# Nanobody contacts on ComFB

The target is ComFB, a late competence development protein from Gammaproteobacteria. The site is a mostly helical surface with adjoining loop residues, mixing nonpolar, polar and charged side chains.

Target sequence: MSITDQIHNYYEHKVLEVLAEETADKGFSQDQLVDLACLALNNLPTRYYRHEVDIAFYMSAHEHEEINRRTRQAVKDAVSYLQSKV

Starting nanobody: QVQLVESGGGMVQPGGSLRLSCAASGFNFILFSMSWVRRAPGKGPEWVSTIYAIGGRTYYADSVKGRFTISRDNAKNTLYLQMNSLKPEDTALYYCARNKGGTPSEYDFDYWGQGTQVTVSS

This is the structural model for those sequences.
């Protein structure tokens, strides 16, 4: 079991969740969806953890709200960027 | 609309193998973690396996570890379950399930298929 199997970036899951909402019914290809995830992640800080209880125990309601807001903006910016490059 | 259609079930002898498929449509499949859940006669639902959207990480119930393999083909929007060394206690209706949100919760699903029956008997 590698080190990368034992550490997780919380933003990866949040980006996919927000992407599912923001790209529904918009006709992006799978390659475009991967590009959007990368663009969004590269505009977000990292938030690594090992155990899910660490997130549940140490993350306040305010931090959750800030993460959600930042993630949605990063995804919206990624969609706008990708569409402008037509 | 979200659709999940399972197939590949059937009757098999103990020690046999089956491969289940789940065809997904109506949503961006690549963005979702996906799971298999089974319901044995007279019992409640039992989580079997999950494959993450990110990294392809796989997780299994202790009862199936080493015998079952979950996989996905994002190009075909299809989820698979390879079942080897089948036992009578694996007899159940097997459901393909989409995990709610992007985070794989083992018991938090928003859509299921109709299921495919697996029967293991001599």
């Amino acid at each position: 079991m590698s080190i990368t199997d034992q550490i997780h970036n919380y933003y990866e899951h949040k980006v996919l969740e927000v992407l599912a909402e923001e790209t529904a019914d918009k006709g992006f290809s799978q390659d475009q969806l991967v590009d959007l995830a990368c663009l969004a992640l590269n505009n977000l800080p990292t938030r690594y953890y090992r155990h899910e209880v660490d997130i549940a125990f140490y993350m306040s309601a305010h931090e959750h709200e800030e993460i959600n807001r930042r993630t949605r903006q990063a995804v919206k910016d990624a969609v706008s960027y990708l569409q402008s490059k037509v | 609309q979200v659709q999940l259609v399972e197939s590949g079930g059937g009757m098999v002898q103990p020690g046999g193998s089956l491969r289940l498929s789940c065809a997904a449509s109506g949503f961006n499949f690549i963005l979702f973690s996906m799971s298999w859940v089974r319901r044995a006669p007279g019992k409640g639902p039992e989580w079997v396996s999950t494959i993450y959207a990110i990294g392809g990480r796989t997780y299994y119930a202790d009862s199936v570890k080493g015998r079952f393999t979950i996989s996905r083909d994002n190009a075909k929007n299809t989820l698979y379950l390879q079942m080897n060394s089948l036992k009578p206690e694996d007899t159940a209706l097997y459901y393909c399930a989409r995990n709610k949100g992007g985070t794989p919760s083992e018991y938090d699903f928003d859509y299921w298929g109709q299921g495919t029956q697996v029967t293991v008997s001599s």

Every structure and outcome here reflects a computational prediction of the interface, not a laboratory measurement. Residues are numbered sequentially along each chain, not by an antibody scheme. Each mutant is compared with the working design, the best so far.

## The CDR3 loop

Does combining Gly101→Arg, Gly102→His and Pro104→Asn make binding tighter or looser? All sit in CDR3, the nanobody's third binding loop, where Gly102 grazes target His13 and Glu17 and the others make no steady contact.

Result: Far looser, by prediction, and no reliable pose emerges. Replacing glycines and a proline may disturb the loop's shape, though no single change can be blamed. The starting design stays.

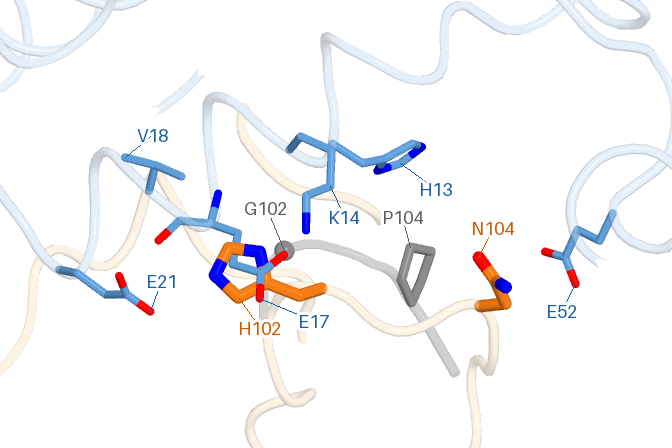
Pro104→Asn and Gly102→His are overlaid on the earlier pose, with old side chains gray, new ones orange, and target residues, including His13, Glu17 and Glu52, blue. Here and below, any dashes link polar atoms that lie close in one sampled model; only those that persist from model to model count as bonds in the text.

Does Glu106→Leu give a stronger binder or a weaker one? This CDR3 glutamate has no lasting contact with the target.

Result: A stronger one, as modelled, and the change is kept. Leucine makes no lasting contact either, but binder Pro104 now rests against target Tyr49. The benefit may be indirect, through how the loop settles.

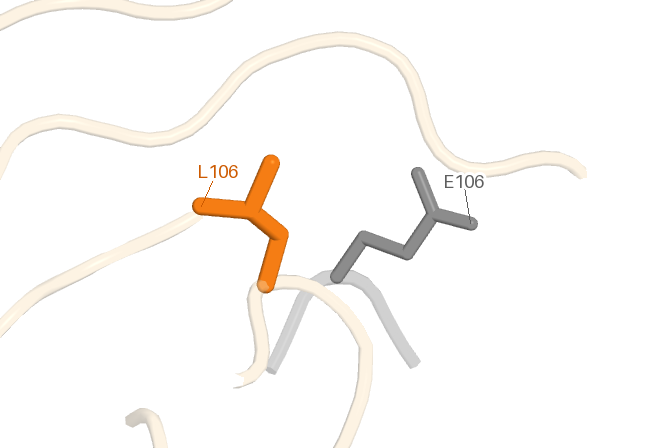
Glu106→Leu is shown, with no target residue near enough to draw.

Does Pro104→Asn alone undermine the working design? The proline lies against target His13, Tyr49 and Glu52.

Result: Yes, predicted binding weakens, so proline stays. Asparagine touches target His8 and His13 and hydrogen-bonds to His8, while binder Thr103 gains hydrogen bonds to target His13 and Glu52. These apparently cannot replace the proline's packing or its restraint on the backbone.

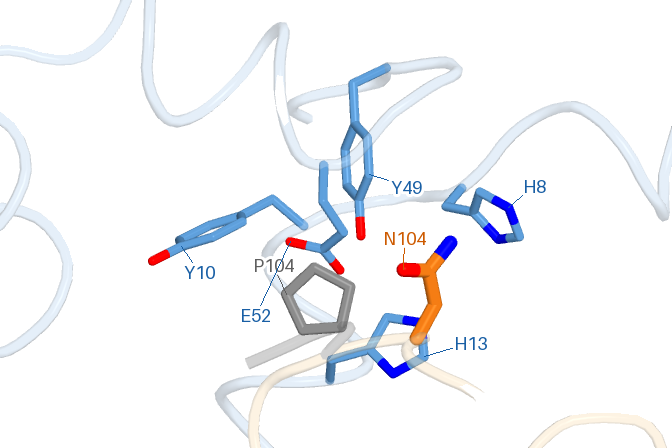
Pro104→Asn appears among target His8, Tyr10, His13, Tyr49 and Glu52.

## CDR1 and its neighbouring loops

What is the likely effect of Asn28→Gln? This CDR1 asparagine hydrogen-bonds to target Thr23 and leans on target Leu33.

Result: A predicted gain in binding, and Gln28 joins the working design. Glutamine keeps the same partners, so the contacts alone do not explain the gain. Its extra methylene may let the amide reach them more comfortably.

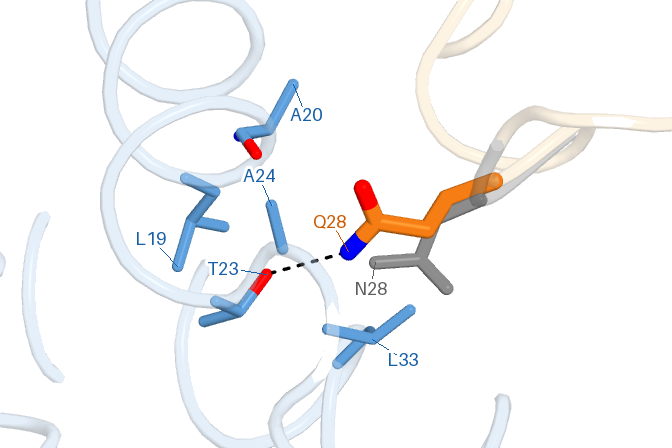
Asn28→Gln is shown near target Ala20, Thr23 and Leu33.

Does Gln28→Phe tighten or loosen binding? An aromatic ring replaces the side chain that bonds to target Thr23 and touches target Leu33.

Result: It loosens predicted binding greatly, leaving no dependable pose, and Gln28 stays. Phenylalanine cannot supply the side-chain hydrogen bond, and its ring may be too bulky here.

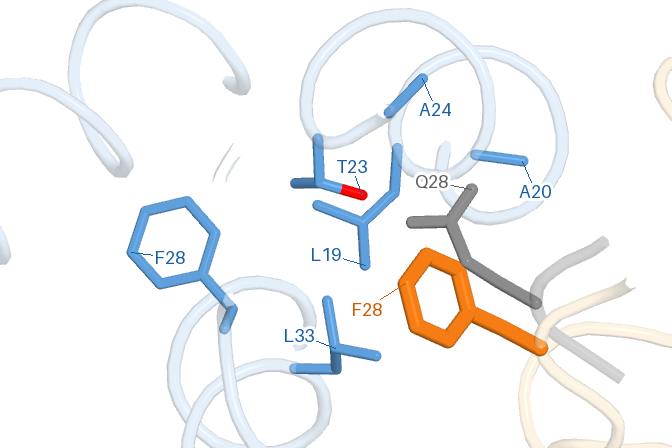
Binder Gln28→Phe appears beside the target's Thr23, Phe28 and Leu33.

Is a mutant with Ser33→Asp, Gly101→Pro and Leu106→Pro a stronger or weaker binder? Ser33 in CDR1 has no steady partner, while in CDR3 Gly101 brushes target Glu17 and Leu106 brushes target Glu52.

Result: A stronger binder in the prediction, and all three changes carry forward. Asp33 hydrogen-bonds to target His13, Pro101 settles against target Glu17, and Pro106 has no regular contact. A backbone hydrogen bond from binder Gly102 to target Tyr10 disappears. Aspartate suits a histidine donor and prolines may steady the loop, but their contributions are not separated here.

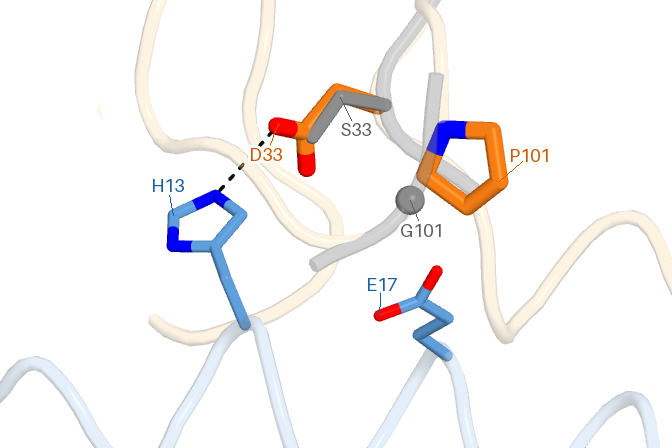
Gly101→Pro and Ser33→Asp are shown with target His13 and Glu17.

Do Gln28→His, Ile54→Leu and Pro101→Gly together undermine the working design? Gln28 meets target Thr23 and Leu33, Ile54 in CDR2 lies against target Glu12 and Leu16, and Pro101 rests on target Glu17.

Result: Yes, modelled binding falls, and none is kept. His28 touches the same partners, hydrogen-bonding to the backbone of target Thr23, and Leu54 retains the isoleucine's neighbours. Gly101 only skims target Glu17. Lost packing and a floppier CDR3 are plausible causes, though the other changes may contribute.

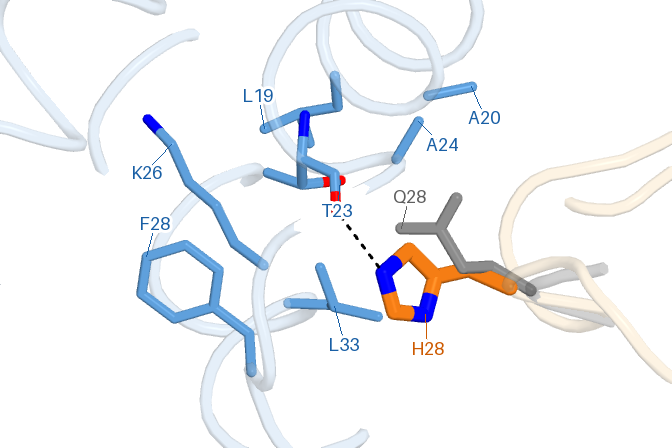
Gln28→His appears near target Thr23, Lys26 and Leu33.

## Polar and nonpolar contacts across the site

What is Thr103→Asn likely to do? This CDR3 threonine hydrogen-bonds to target Glu52.

Result: No real change in binding is predicted, and Thr103 stays. Asparagine loses that bond and only grazes target His13, while binder Tyr59 gains a hydrogen bond to target His8. The threonine's bond may be worth little, or the new one may offset its loss.

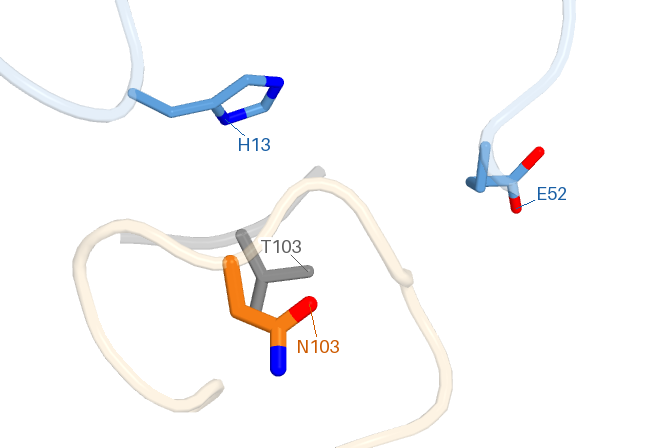
Thr103→Asn is shown with target His13 and Glu52.

Is binding tighter or looser with Ile54→Val, Arg57→Asp and Ser105→Asn? In CDR2, Ile54 contacts target Glu12 and Leu16, and Arg57 hydrogen-bonds to target His8 and the backbone of target Thr4 and Ile7. Ser105 in CDR3 skims target Glu52.

Result: Much looser, as computed, so the mutant is set aside. Val54 retains only target Leu16, and neither Asp57 nor Asn105 holds a contact. Losing arginine probably matters, since aspartate is short and cannot donate hydrogen bonds to backbone carbonyls, but that change is not isolated.

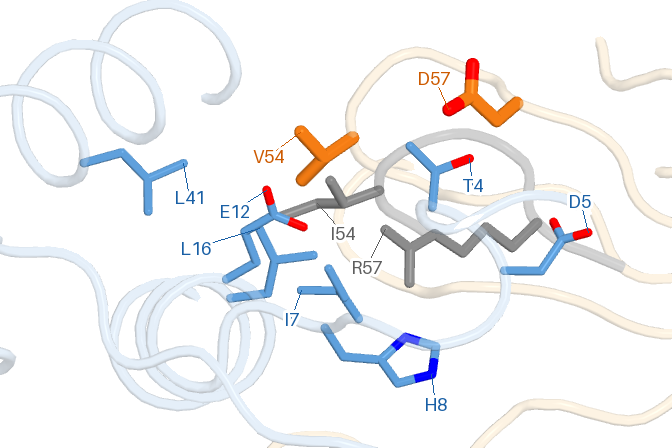
Ile54→Val and Arg57→Asp appear with target Thr4, Ile7, His8, Glu12 and Leu16.

Which describes the Leu31→His mutant, stronger or weaker? This CDR1 leucine nestles against target Leu19, Ala20 and Leu33.

Result: A far weaker binder by prediction, with no trustworthy placement on the target. Leu31 stays. Its partners form a nonpolar patch, which probably offers a polar imidazole nothing in return for shedding water.

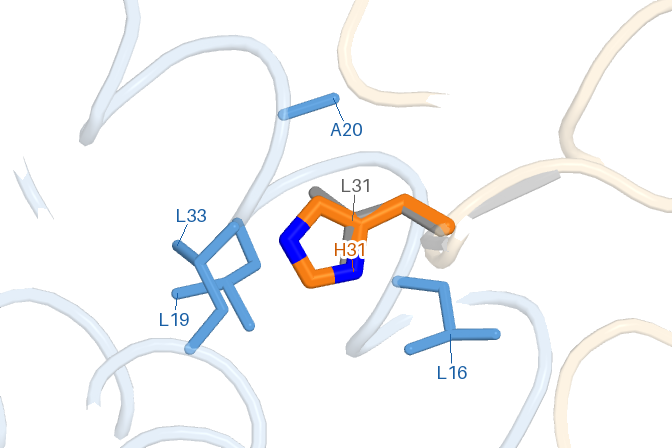
Leu31→His is overlaid on the earlier pose beside target Leu16, Leu19, Ala20 and Leu33.

Do Ala53→Leu, Ile54→Leu and Tyr59→Phe undermine what CDR2 already does? Ala53 lightly touches target Leu16, Ile54 sits against target Glu12 and Leu16, and Tyr59 brushes target His8.

Result: Yes, severely, in the prediction. No convincing pose remains, and none of the changes is kept. Leucine may overfill the alanine's space, although the altered branching at position 54 and the missing tyrosine hydroxyl could also count.

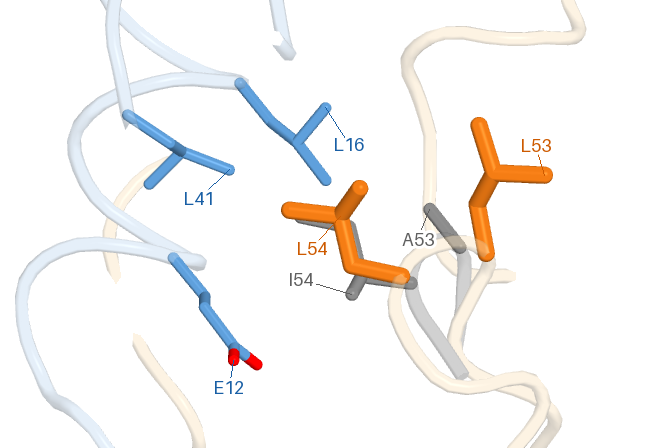
Ile54→Leu and Ala53→Leu are shown with target Glu12, Leu16 and Leu41.

## Around target His13 and Leu16

What effect is expected from Thr103→Gln? A longer amide replaces the CDR3 threonine that bonds to target Glu52.

Result: Essentially none on predicted binding, so Thr103 remains. Like asparagine, glutamine gives up the bond and makes only glancing contact with target His13. Together, these mutants suggest that the bond is dispensable.

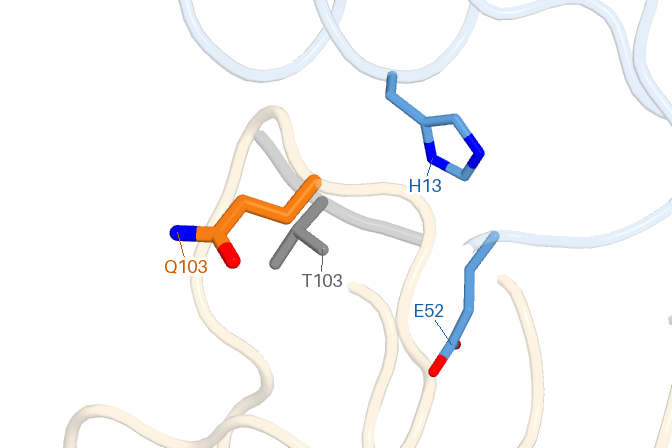
Thr103→Gln appears beside target His13 and Glu52.

Does the Pro104→Phe mutant hold the target more tightly or more loosely? The CDR3 proline fits against target His13, Tyr49 and Glu52.

Result: More loosely, as modelled, and proline is retained. Phenylalanine contacts target Tyr10, His13 and Tyr49 but leaves Glu52. With both an amide and an aromatic ring falling short, proline's compact shape and constrained backbone seem to be what matters.

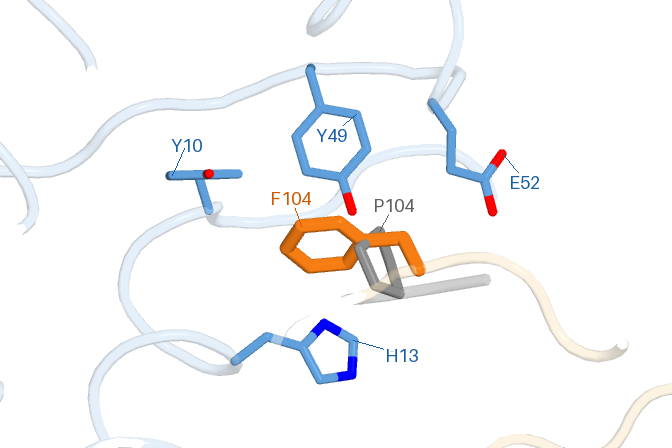
Pro104→Phe is shown among target Tyr10, His13, Tyr49 and Glu52.

Does Ala53→Gln make a stronger or weaker binder? The small CDR2 alanine only just reaches target Leu16.

Result: A much weaker one, by prediction, and Ala53 stays. Glutamine makes fuller contact with target Leu16, so the contacts do not explain the drop. A larger polar group may crowd the loop or sit poorly beside a nonpolar partner.

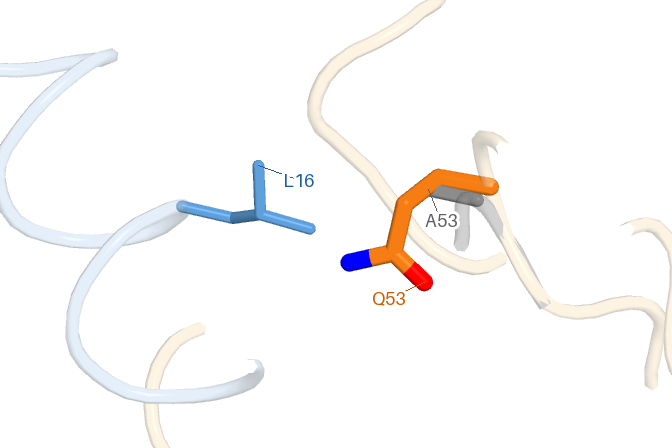
Ala53→Gln appears next to target Leu16.

Does combining Tyr52→Ala, Thr103→Gln and Pro104→Glu undermine the interface? Tyr52 in CDR2 leans on target His13, Thr103 bonds to target Glu52, and Pro104 meets target His13, Tyr49 and Glu52.

Result: Yes, computed binding declines, and the working design stands. Ala52 and Glu104 hold no contacts, and binder Arg57 loses its bond to the backbone of target Ile7. Gln103 lies against target Tyr10, His13 and Tyr49, hydrogen-bonding to the last. Since Thr103→Gln alone is about neutral, removal of the tyrosine or proline is the likelier cause.

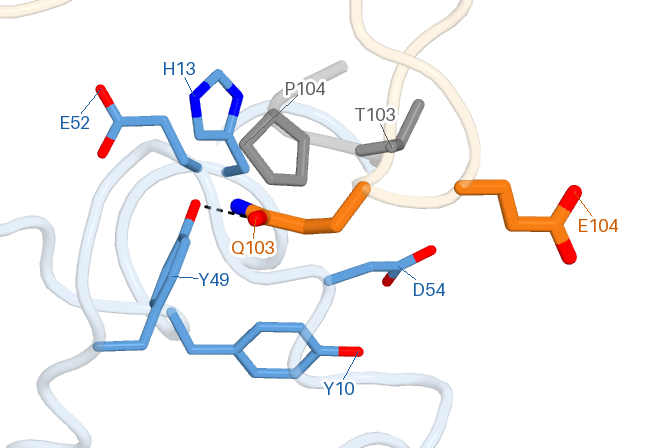
Thr103→Gln and Pro104→Glu are shown with target Tyr10, His13, Tyr49 and Glu52.

What is the likely effect of Asp33→Leu? This CDR1 aspartate hydrogen-bonds to target His13.

Result: A predicted loss in binding, so Asp33 stays. The new leucine merely brushes target His13 and Leu16, and the CDR2 contacts rearrange. Binder Ile54 leaves target Glu12 and Leu16 for Val34, while binder Ala53 presses on target Leu16. Binder Arg57 gains a salt bridge to target Glu12 but loses its bond to the backbone of target Thr4. The aspartate may therefore help align the neighbouring loop.

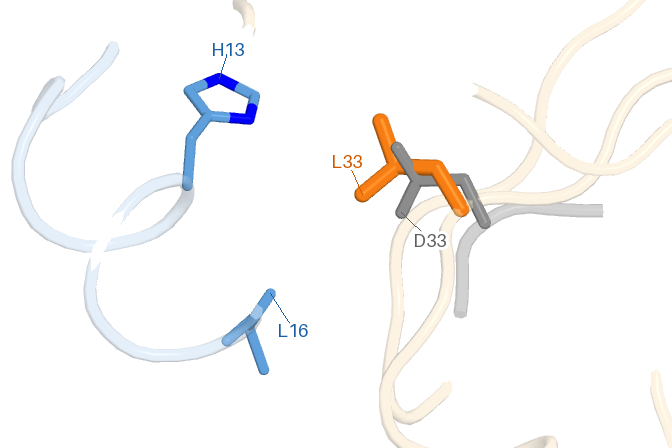
Binder Asp33→Leu appears with target His13 and Leu16.

Do Ile30→Tyr, Ala53→Leu and Ile54→Leu together tighten or loosen binding? Ile30 in CDR1 rests on target Gln30, Ala53 grazes target Leu16, and Ile54 contacts target Glu12 and Leu16.

Result: They loosen predicted binding sharply, with no reliable pose, and are not kept. Crowding at position 53 would fit the other mutants that enlarge it, but the changes at 30 and 54 may share the blame.

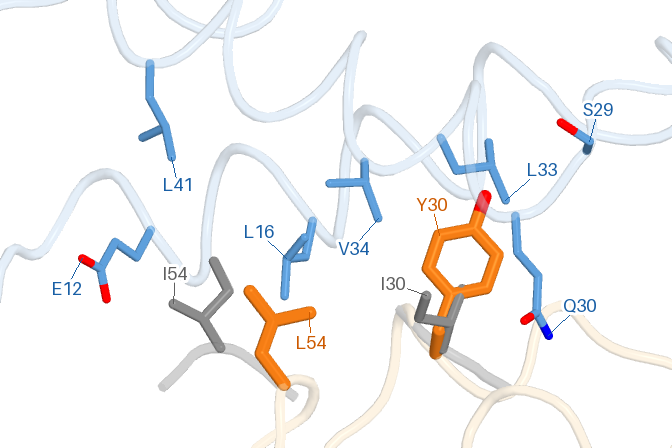
Ile54→Leu and Ile30→Tyr are overlaid on the earlier pose near target Glu12, Leu16, Gln30 and Leu33.

## The whole interface

The best design overall carries Asn28→Gln, Ser33→Asp, Gly101→Pro and Glu106→Pro, the last by way of leucine. It is predicted to bind far better than the start, with a confidently modelled interface.

Final nanobody: QVQLVESGGGMVQPGGSLRLSCAASGFQFILFDMSWVRRAPGKGPEWVSTIYAIGGRTYYADSVKGRFTISRDNAKNTLYLQMNSLKPEDTALYYCARNKPGTPSPYDFDYWGQGTQVTVSS

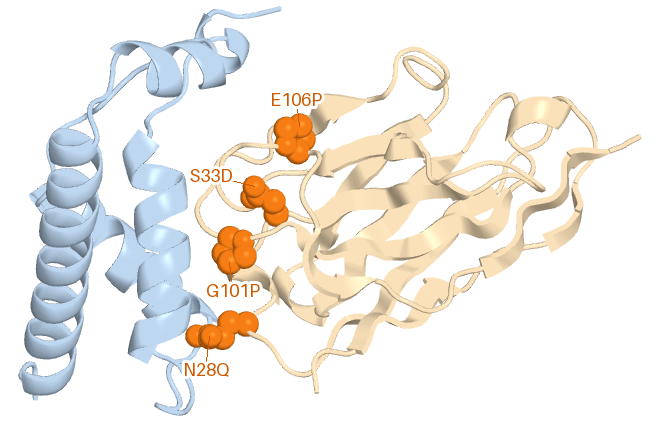
The final complex shows the target in pale blue and the binder in pale orange, with side chains that differ from the start as orange spheres.

In CDR1, the predictions favor nonpolar Leu31 on the patch formed by target Leu19, Ala20 and Leu33, with binder Phe32 alongside. Polar side chains flank it: Gln28 offers a flexible amide to target Thr23, and Asp33 pairs with target His13. Binder Ile30 and framework Asn74 and Asn77 meet target Gln30, though none is tested alone.

In CDR2, they favor a small alanine at 53 beside target Leu16. They also support keeping aromatic Tyr52 on target His13, branched Ile54 on target Glu12 and Leu16, and the long donor Arg57 reaching target Thr4, Ile7 and His8, although that evidence comes from combined changes.

In CDR3, they favor Pro104 against target His13, Tyr49 and Glu52, with less direct support for prolines at 101 and 106. Position 103 tolerates threonine, asparagine or glutamine.

The predictions argue against phenylalanine at binder position 28, histidine at 31, leucine at 33, added bulk at 53 and replacing Pro104. New contacts alone are a poor guide, since several mutants gain them and still lose predicted binding.